# Interface mutations in a nanobody against a bacterial toxin

The target is a bacterial toxin: MEFEFDDAKSAANKIKHGISFDEAQAIWEDSAYLEIPAKTIDEPRNMIIGLIGNKHWSAVITYRDDRIRLISVRRSRIEEIELYESI

The starting nanobody, numbered sequentially, is: QWQLVESGGGLVQAGGSLRLSCTASGFSISSYIMGWYRQTAGNEREWVALIFKVGIAFYADSVKGRFTISRDNAKNTVYLQMNSLKPEDTAVYYCTAATRFSFRFPGKIYWGQGTPVTVSS

Modelled complex:
Amino acid sequence: MEFEFDDAKSAANKIKHGISFDEAQAIWEDSAYLEIPAKTIDEPRNMIIGLIGNKHWSAVITYRDDRIRLISVRRSRIEEIELYESI
Amino acid sequence: QWQLVESGGGLVQAGGSLRLSCTASGFSISSYIMGWYRQTAGNEREWVALIFKVGIAFYADSVKGRFTISRDNAKNTVYLQMNSLKPEDTAVYYCTAATRFSFRFPGKIYWGQGTPVTVSS
């Protein structure tokens, strides 16, 4: 599993949401993480919902060849948490 | 034995409708994320729709607004209502059950046998 991202966007995400895209890769270590479709404008995007420690995070991604491109990451909204917990 | 059995496939004219059913035996769908995939000859299976235990549903862009997935846990059955059918919808449709969902890194997926759908122009 290989990741890519824009370094400037990762730094901005850390400021805005408290997590860098390097740190957010830990979402994929949650064996119960959930992937759902996200709203798309120009290319297909998906949302990953998972735990890092006891906190729920939601990452917007797209697939580029065999790599996962991180676009944005934030704390999960209540409806996203409810969906994650319903599985 | 665990089984998913699809039904309701067939031949339909473009613009028409079909309703697919998928009945589970040997387990309760109430504990699973249910879904539909489809496969055209010579291609990989393509995700169509999924529905979570709480009834929240998601759709592939190619079918949004035309297809509706629903579940009836009491009948242990999942449905795919397919409206405004196009020749491009011609495929074998497979029902699925899973405890977790990921498009590229899925866990265990349980598959039905498939029901063929042909949409003629």

All structures and binding outcomes here are computed predictions, not experimental measurements.

## 1. T99->A, S102->N and F103->S

This mutant is predicted to bind far more weakly than the starting design, which remains the incumbent. In the nanobody's CDR3, T99 grazes toxin I87, S102 hydrogen-bonds to toxin E35, and F103 rests against toxin E35, I36, P37 and N46. The mutant cannot be placed reliably; losing the aromatic ring is a plausible cause, but the three effects are inseparable.

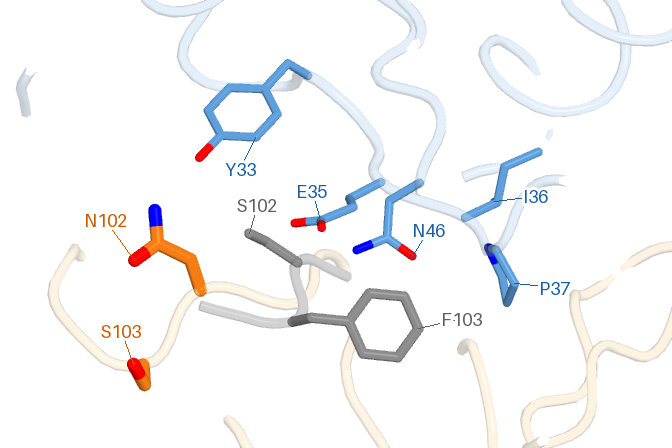
F103->S and S102->N overlaid on the earlier pose, with old side chains gray, new ones orange, and toxin Y33, E35, I36, P37 and N46 blue. These views use one predicted model apiece and draw its polar contacts as dashes; a bond that most other predictions lack is treated as absent in the text.

## 2. F58->L

The predicted result of F58->L is much poorer binding. F58 in CDR2 covers toxin I36, P37 and L83, and no dependable pose emerges with leucine. In this background, the smaller side chain may leave that hydrophobic patch underfilled.

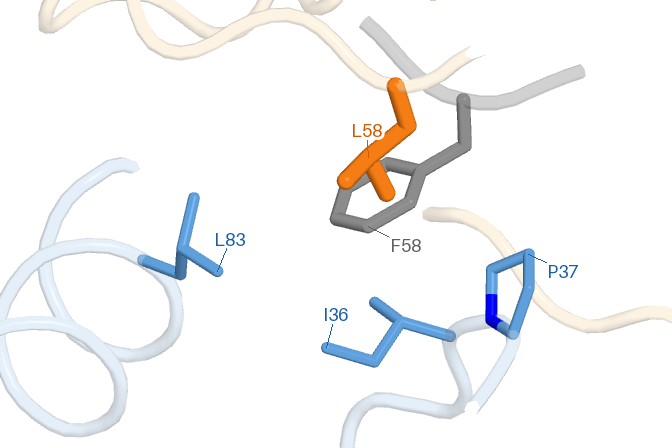
F58->L beside toxin I36, P37 and L83.

## 3. R104->H

R104->H appears to hurt modelled binding severely. R104 in CDR3 lies against toxin Y63 and hydrogen-bonds to the backbone of toxin D65. Histidine may be too short to do both, although the mutant's placement is uncertain.

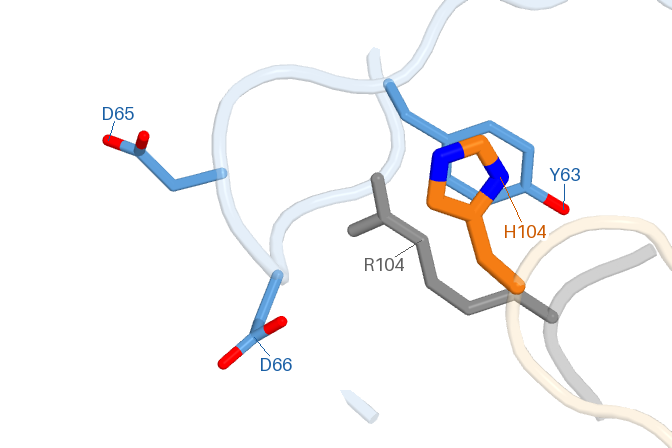
R104->H beside toxin Y63, D65 and D66.

## 4. I33->W, F101->G and S102->K

Relative to the incumbent, these mutations make the predicted interaction far weaker. Nanobody I33 touches toxin I87, while S102 and the backbone of F101 hydrogen-bond to toxin E35. No clear pose survives; added bulk, a looser loop or the lost hydroxyl could each contribute.

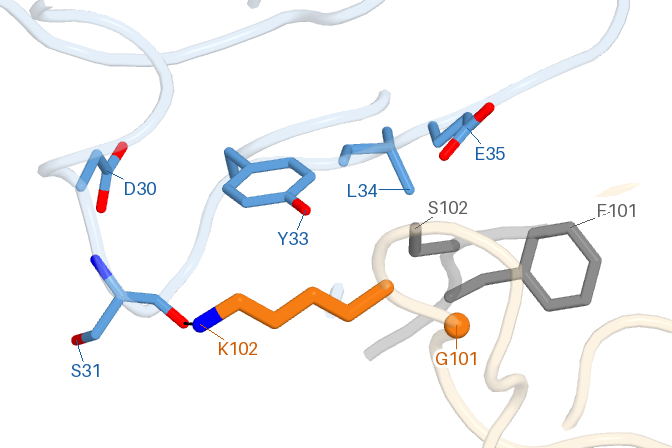
S102->K and F101->G near toxin Y33, L34 and E35.

## 5. I33->M, V54->K and S102->I

This mutant is expected to be a far weaker binder than the incumbent. It alters the nanobody's contact with toxin I87, introduces a charge where V54 brushes toxin S86, and removes the hydroxyl near toxin E35. Without a credible complex, none can be singled out.

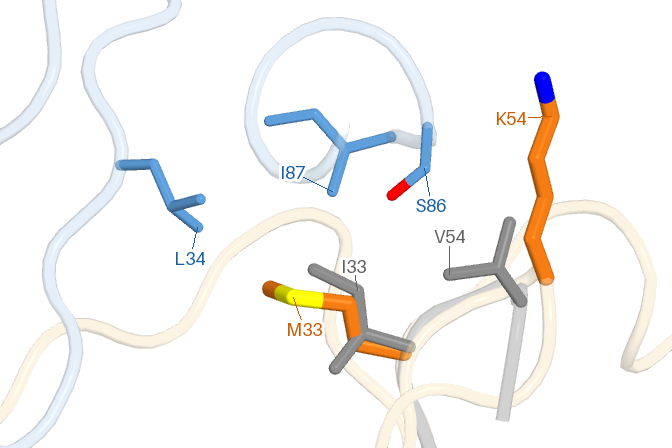
I33->M and V54->K near toxin L34, S86 and I87.

## 6. T99->S, F103->L and F105->H

The computed outcome of this combination is much poorer binding. Nanobody T99 only skims toxin I87, but F103 covers the toxin strand around I36, and F105 meets toxin M1 and I68. Replacing both phenylalanines may erode this packing, though the new contacts are unresolved.

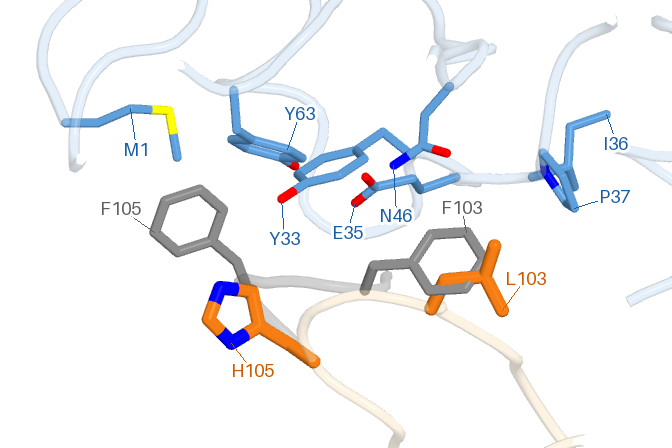
F103->L and F105->H near toxin M1, E35, I36, P37 and N46.

## 7. F105->P

F105->P seems to damage predicted binding greatly. The nanobody loses the ring that lies against toxin M1 and I68, and finds no settled pose. Proline has less reach and restricts the backbone, and either may be costly in this background.

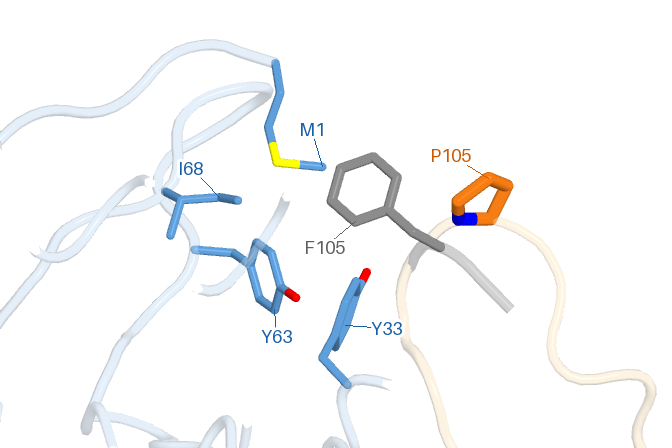
F105->P beside toxin M1, Y33, Y63 and I68.

## 8. F52->W

Compared with the incumbent, F52->W makes the modelled interaction far weaker. F52 in CDR2 sits among toxin L34, I36, L83 and I87. Tryptophan yields no reliable complex, suggesting that this hydrophobic cluster has little room for a larger ring.

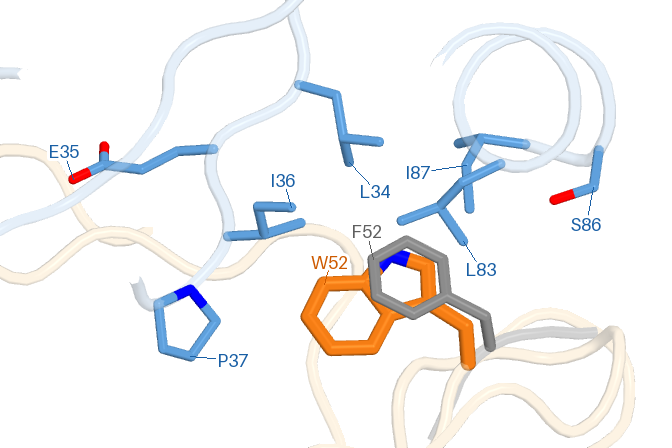
F52->W among toxin L34, I36, L83 and I87.

## 9. K53->P, F58->L and F105->P

This mutant is predicted to be a far stronger binder and becomes the incumbent, carrying all three mutations forward. Its pose shifts. P53 keeps the lysine's contact with toxin I87 but loses its hydrogen bond to the backbone of toxin S86. L58 retains toxin I36 and L83, while nanobody L50 takes over toxin P37. P105 meets toxin Y63 instead of M1 and I68.

Elsewhere, nanobody D61 gains contact with toxin K39, and R100 exchanges packing against toxin A32 for a hydrogen bond to its backbone. Nanobody F101 and S102 lose their hydrogen bonds to toxin E35.

F58->L and F105->P are each strongly unfavorable alone, so the combination probably suits a different seating of the loops. K53->P is not tested alone and cannot take the credit.

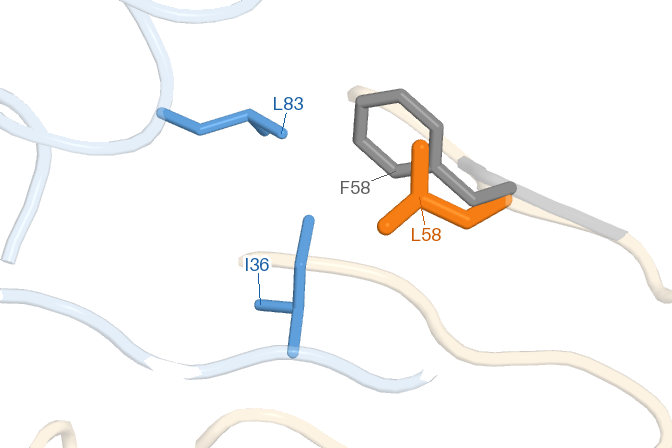
F58->L beside toxin I36 and L83, with the old nanobody overlaid on the new pose.

## 10. F103->H

For F103->H, the prediction is much poorer binding. In the shifted pose, nanobody F103 leans on toxin E35 and P37, whereas the mutant has no trustworthy placement. Histidine keeps a ring but is smaller and more polar, so hydrophobic surface probably matters here.

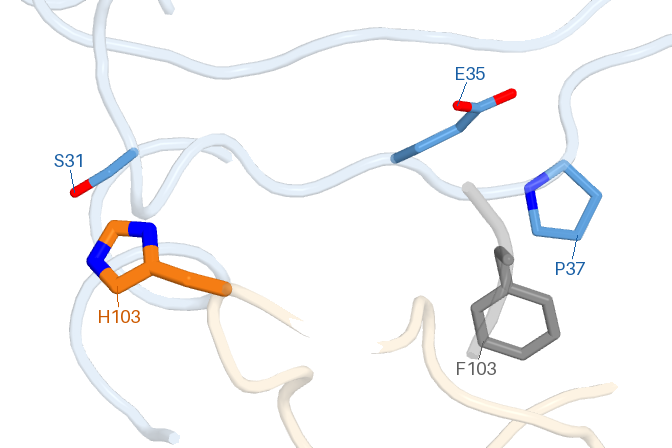
F103->H overlaid on the earlier pose, near toxin S31, E35 and P37.

## 11. T99->D

T99->D appears to help predicted binding and is retained. Neither threonine nor aspartate touches the toxin consistently from this CDR3 position. Neighboring R100 regains packing against toxin A32, while R104 loses contact with toxin E35. The effect may be an indirect one on loop shape.

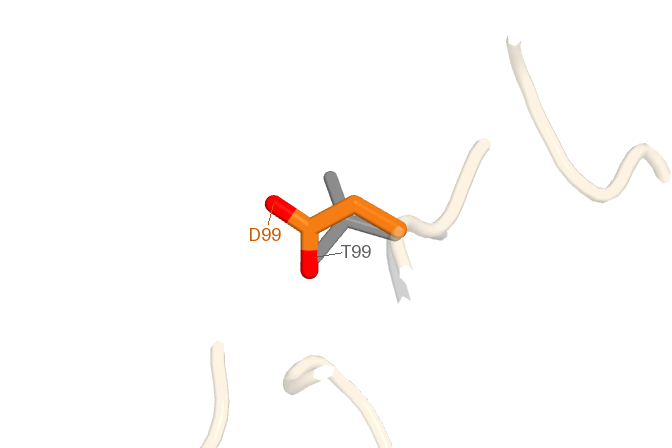
T99->D, with no toxin residue close enough to draw.

## 12. P106->G

Relative to the incumbent, P106->G makes the computed interaction stronger, and it is carried forward. Neither residue has a lasting toxin contact, so contacts do not explain the gain. Glycine might let CDR3 relax beside P105.

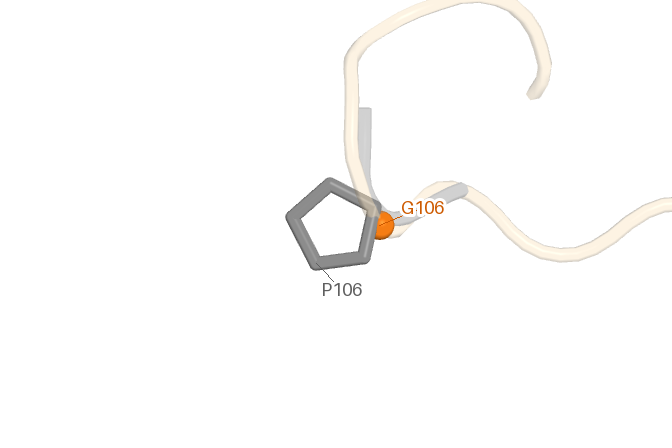
P106->G, with no toxin residue within drawing range.

## 13. R104->W

The R104->W mutant is predicted to bind more weakly than the incumbent. Nanobody R104 now hydrogen-bonds to the backbone of toxin S31 and Y33 and rests against the latter. Tryptophan preserves the Y33 interactions but loses the S31 bond, and nanobody F103 leaves toxin I36. New framework contacts, from W47 to toxin T40 and D61 to toxin I41, apparently do not compensate.

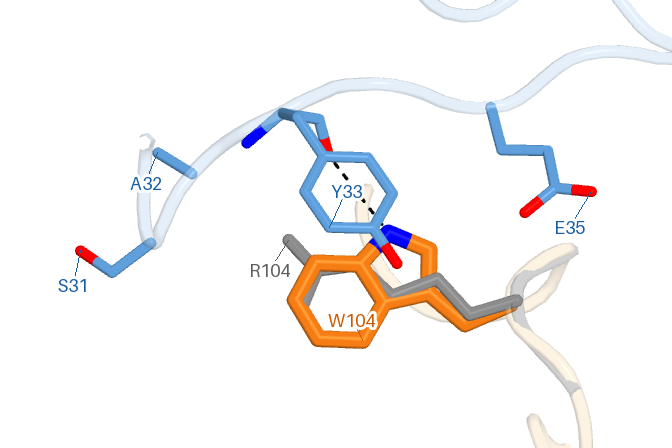
R104->W beside toxin S31, A32, Y33 and E35.

## 14. S31->I, L50->N and R104->F

The modelled result of these mutations is much poorer binding. In the incumbent, nanobody S31 grazes toxin I87, L50 covers toxin P37, and R104 bonds to the toxin backbone. Asparagine brings polarity to a nonpolar contact, and a phenyl ring cannot donate arginine's hydrogen bonds. Either may matter, but no convincing pose is available.

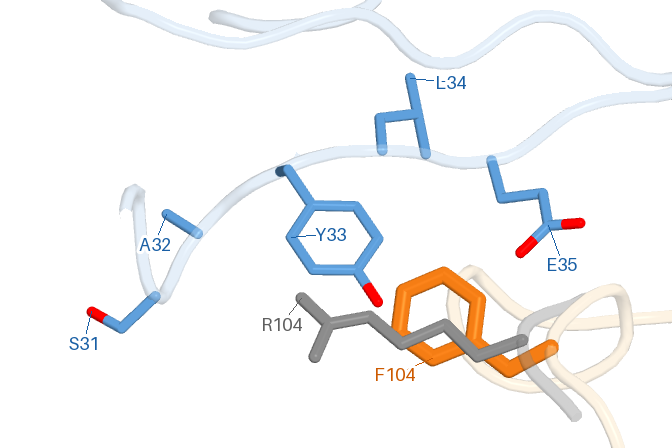
R104->F near toxin S31, A32, Y33, L34 and E35.

## 15. L50->I, R100->I and F101->E

These mutations seem to hurt predicted binding badly. Nanobody I50 still touches toxin P37. R100 hydrogen-bonds to the backbone of toxin A32 and Y84 and contacts A32 and I87, whereas I100 merely lies against toxin L34 and I87. E101 loses the phenylalanine's glancing contact with toxin S31, and nanobody I33 parts from toxin I87. The lost hydrogen bonds are a likely contributor, though not isolated.

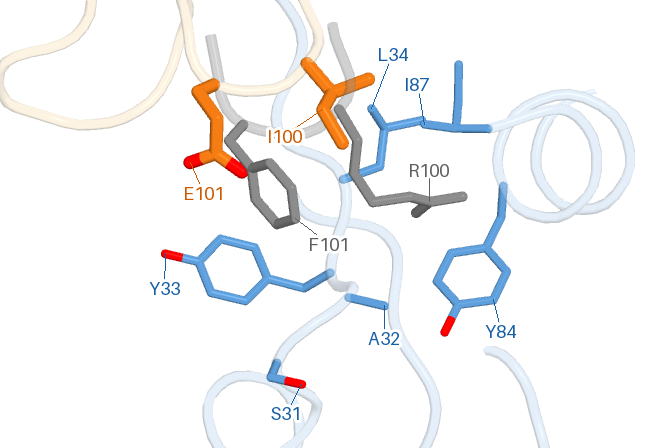
R100->I and F101->E near toxin S31, A32, L34, Y84 and I87.

## 16. F52->I

Against the incumbent, F52->I makes the expected interaction far weaker. Nanobody F52 spans toxin L34, I36 and L83; isoleucine reaches only L83, and nanobody I56 loses its own contact with that residue. Together with the tryptophan mutant in the earlier pose, this suggests a site matched to phenylalanine's size and shape.

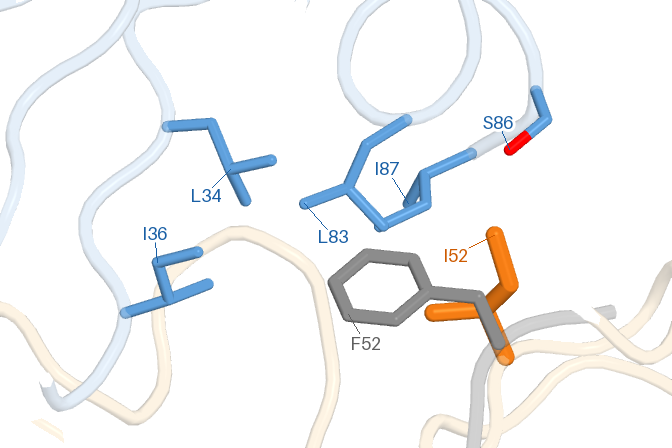
F52->I among toxin L34, I36, L83, S86 and I87.

## What the predictions favor

The best design overall carries K53->P, F58->L, T99->D, F105->P and P106->G. It has a confidently modelled interface and is predicted to bind far better than the start.

Its sequence is: QWQLVESGGGLVQAGGSLRLSCTASGFSISSYIMGWYRQTAGNEREWVALIFPVGIALYADSVKGRFTISRDNAKNTVYLQMNSLKPEDTAVYYCTAADRFSFRPGGKIYWGQGTPVTVSS

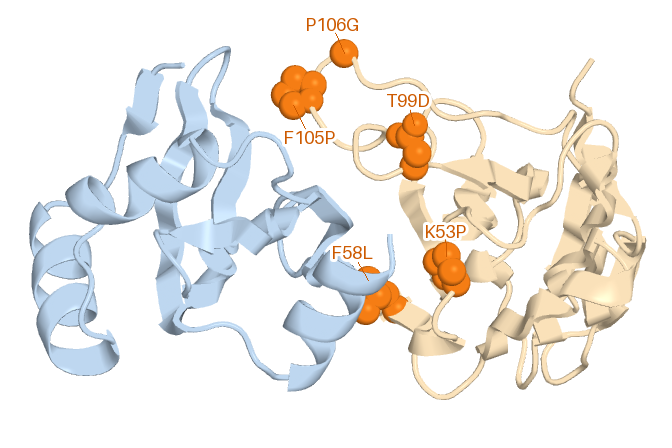
The final complex, with the toxin pale blue, the nanobody pale orange and the mutated side chains as orange spheres.

The predictions favor hydrophobic cover over the toxin strand from L34 to P37 and the helix around L83. Phenylalanine is preferred at nanobody positions 52 and 103, supported by W47, L50, I56 and L58, with I33 against toxin I87. Alongside this patch, arginines at nanobody positions 100 and 104 supply long hydrogen-bond donors for the toxin backbone at S31 to Y33 and Y84.

In the nanobody's loops, P53, L58 and P105 are favored as a set, while D99 and G106 help without steady toxin contact. The predictions argue against a larger or aliphatic residue at position 52, a polar one at 103, replacing R104, and introducing L58 or P105 alone. Replacing R100 also looks unfavorable, although that evidence comes only from a combined mutant.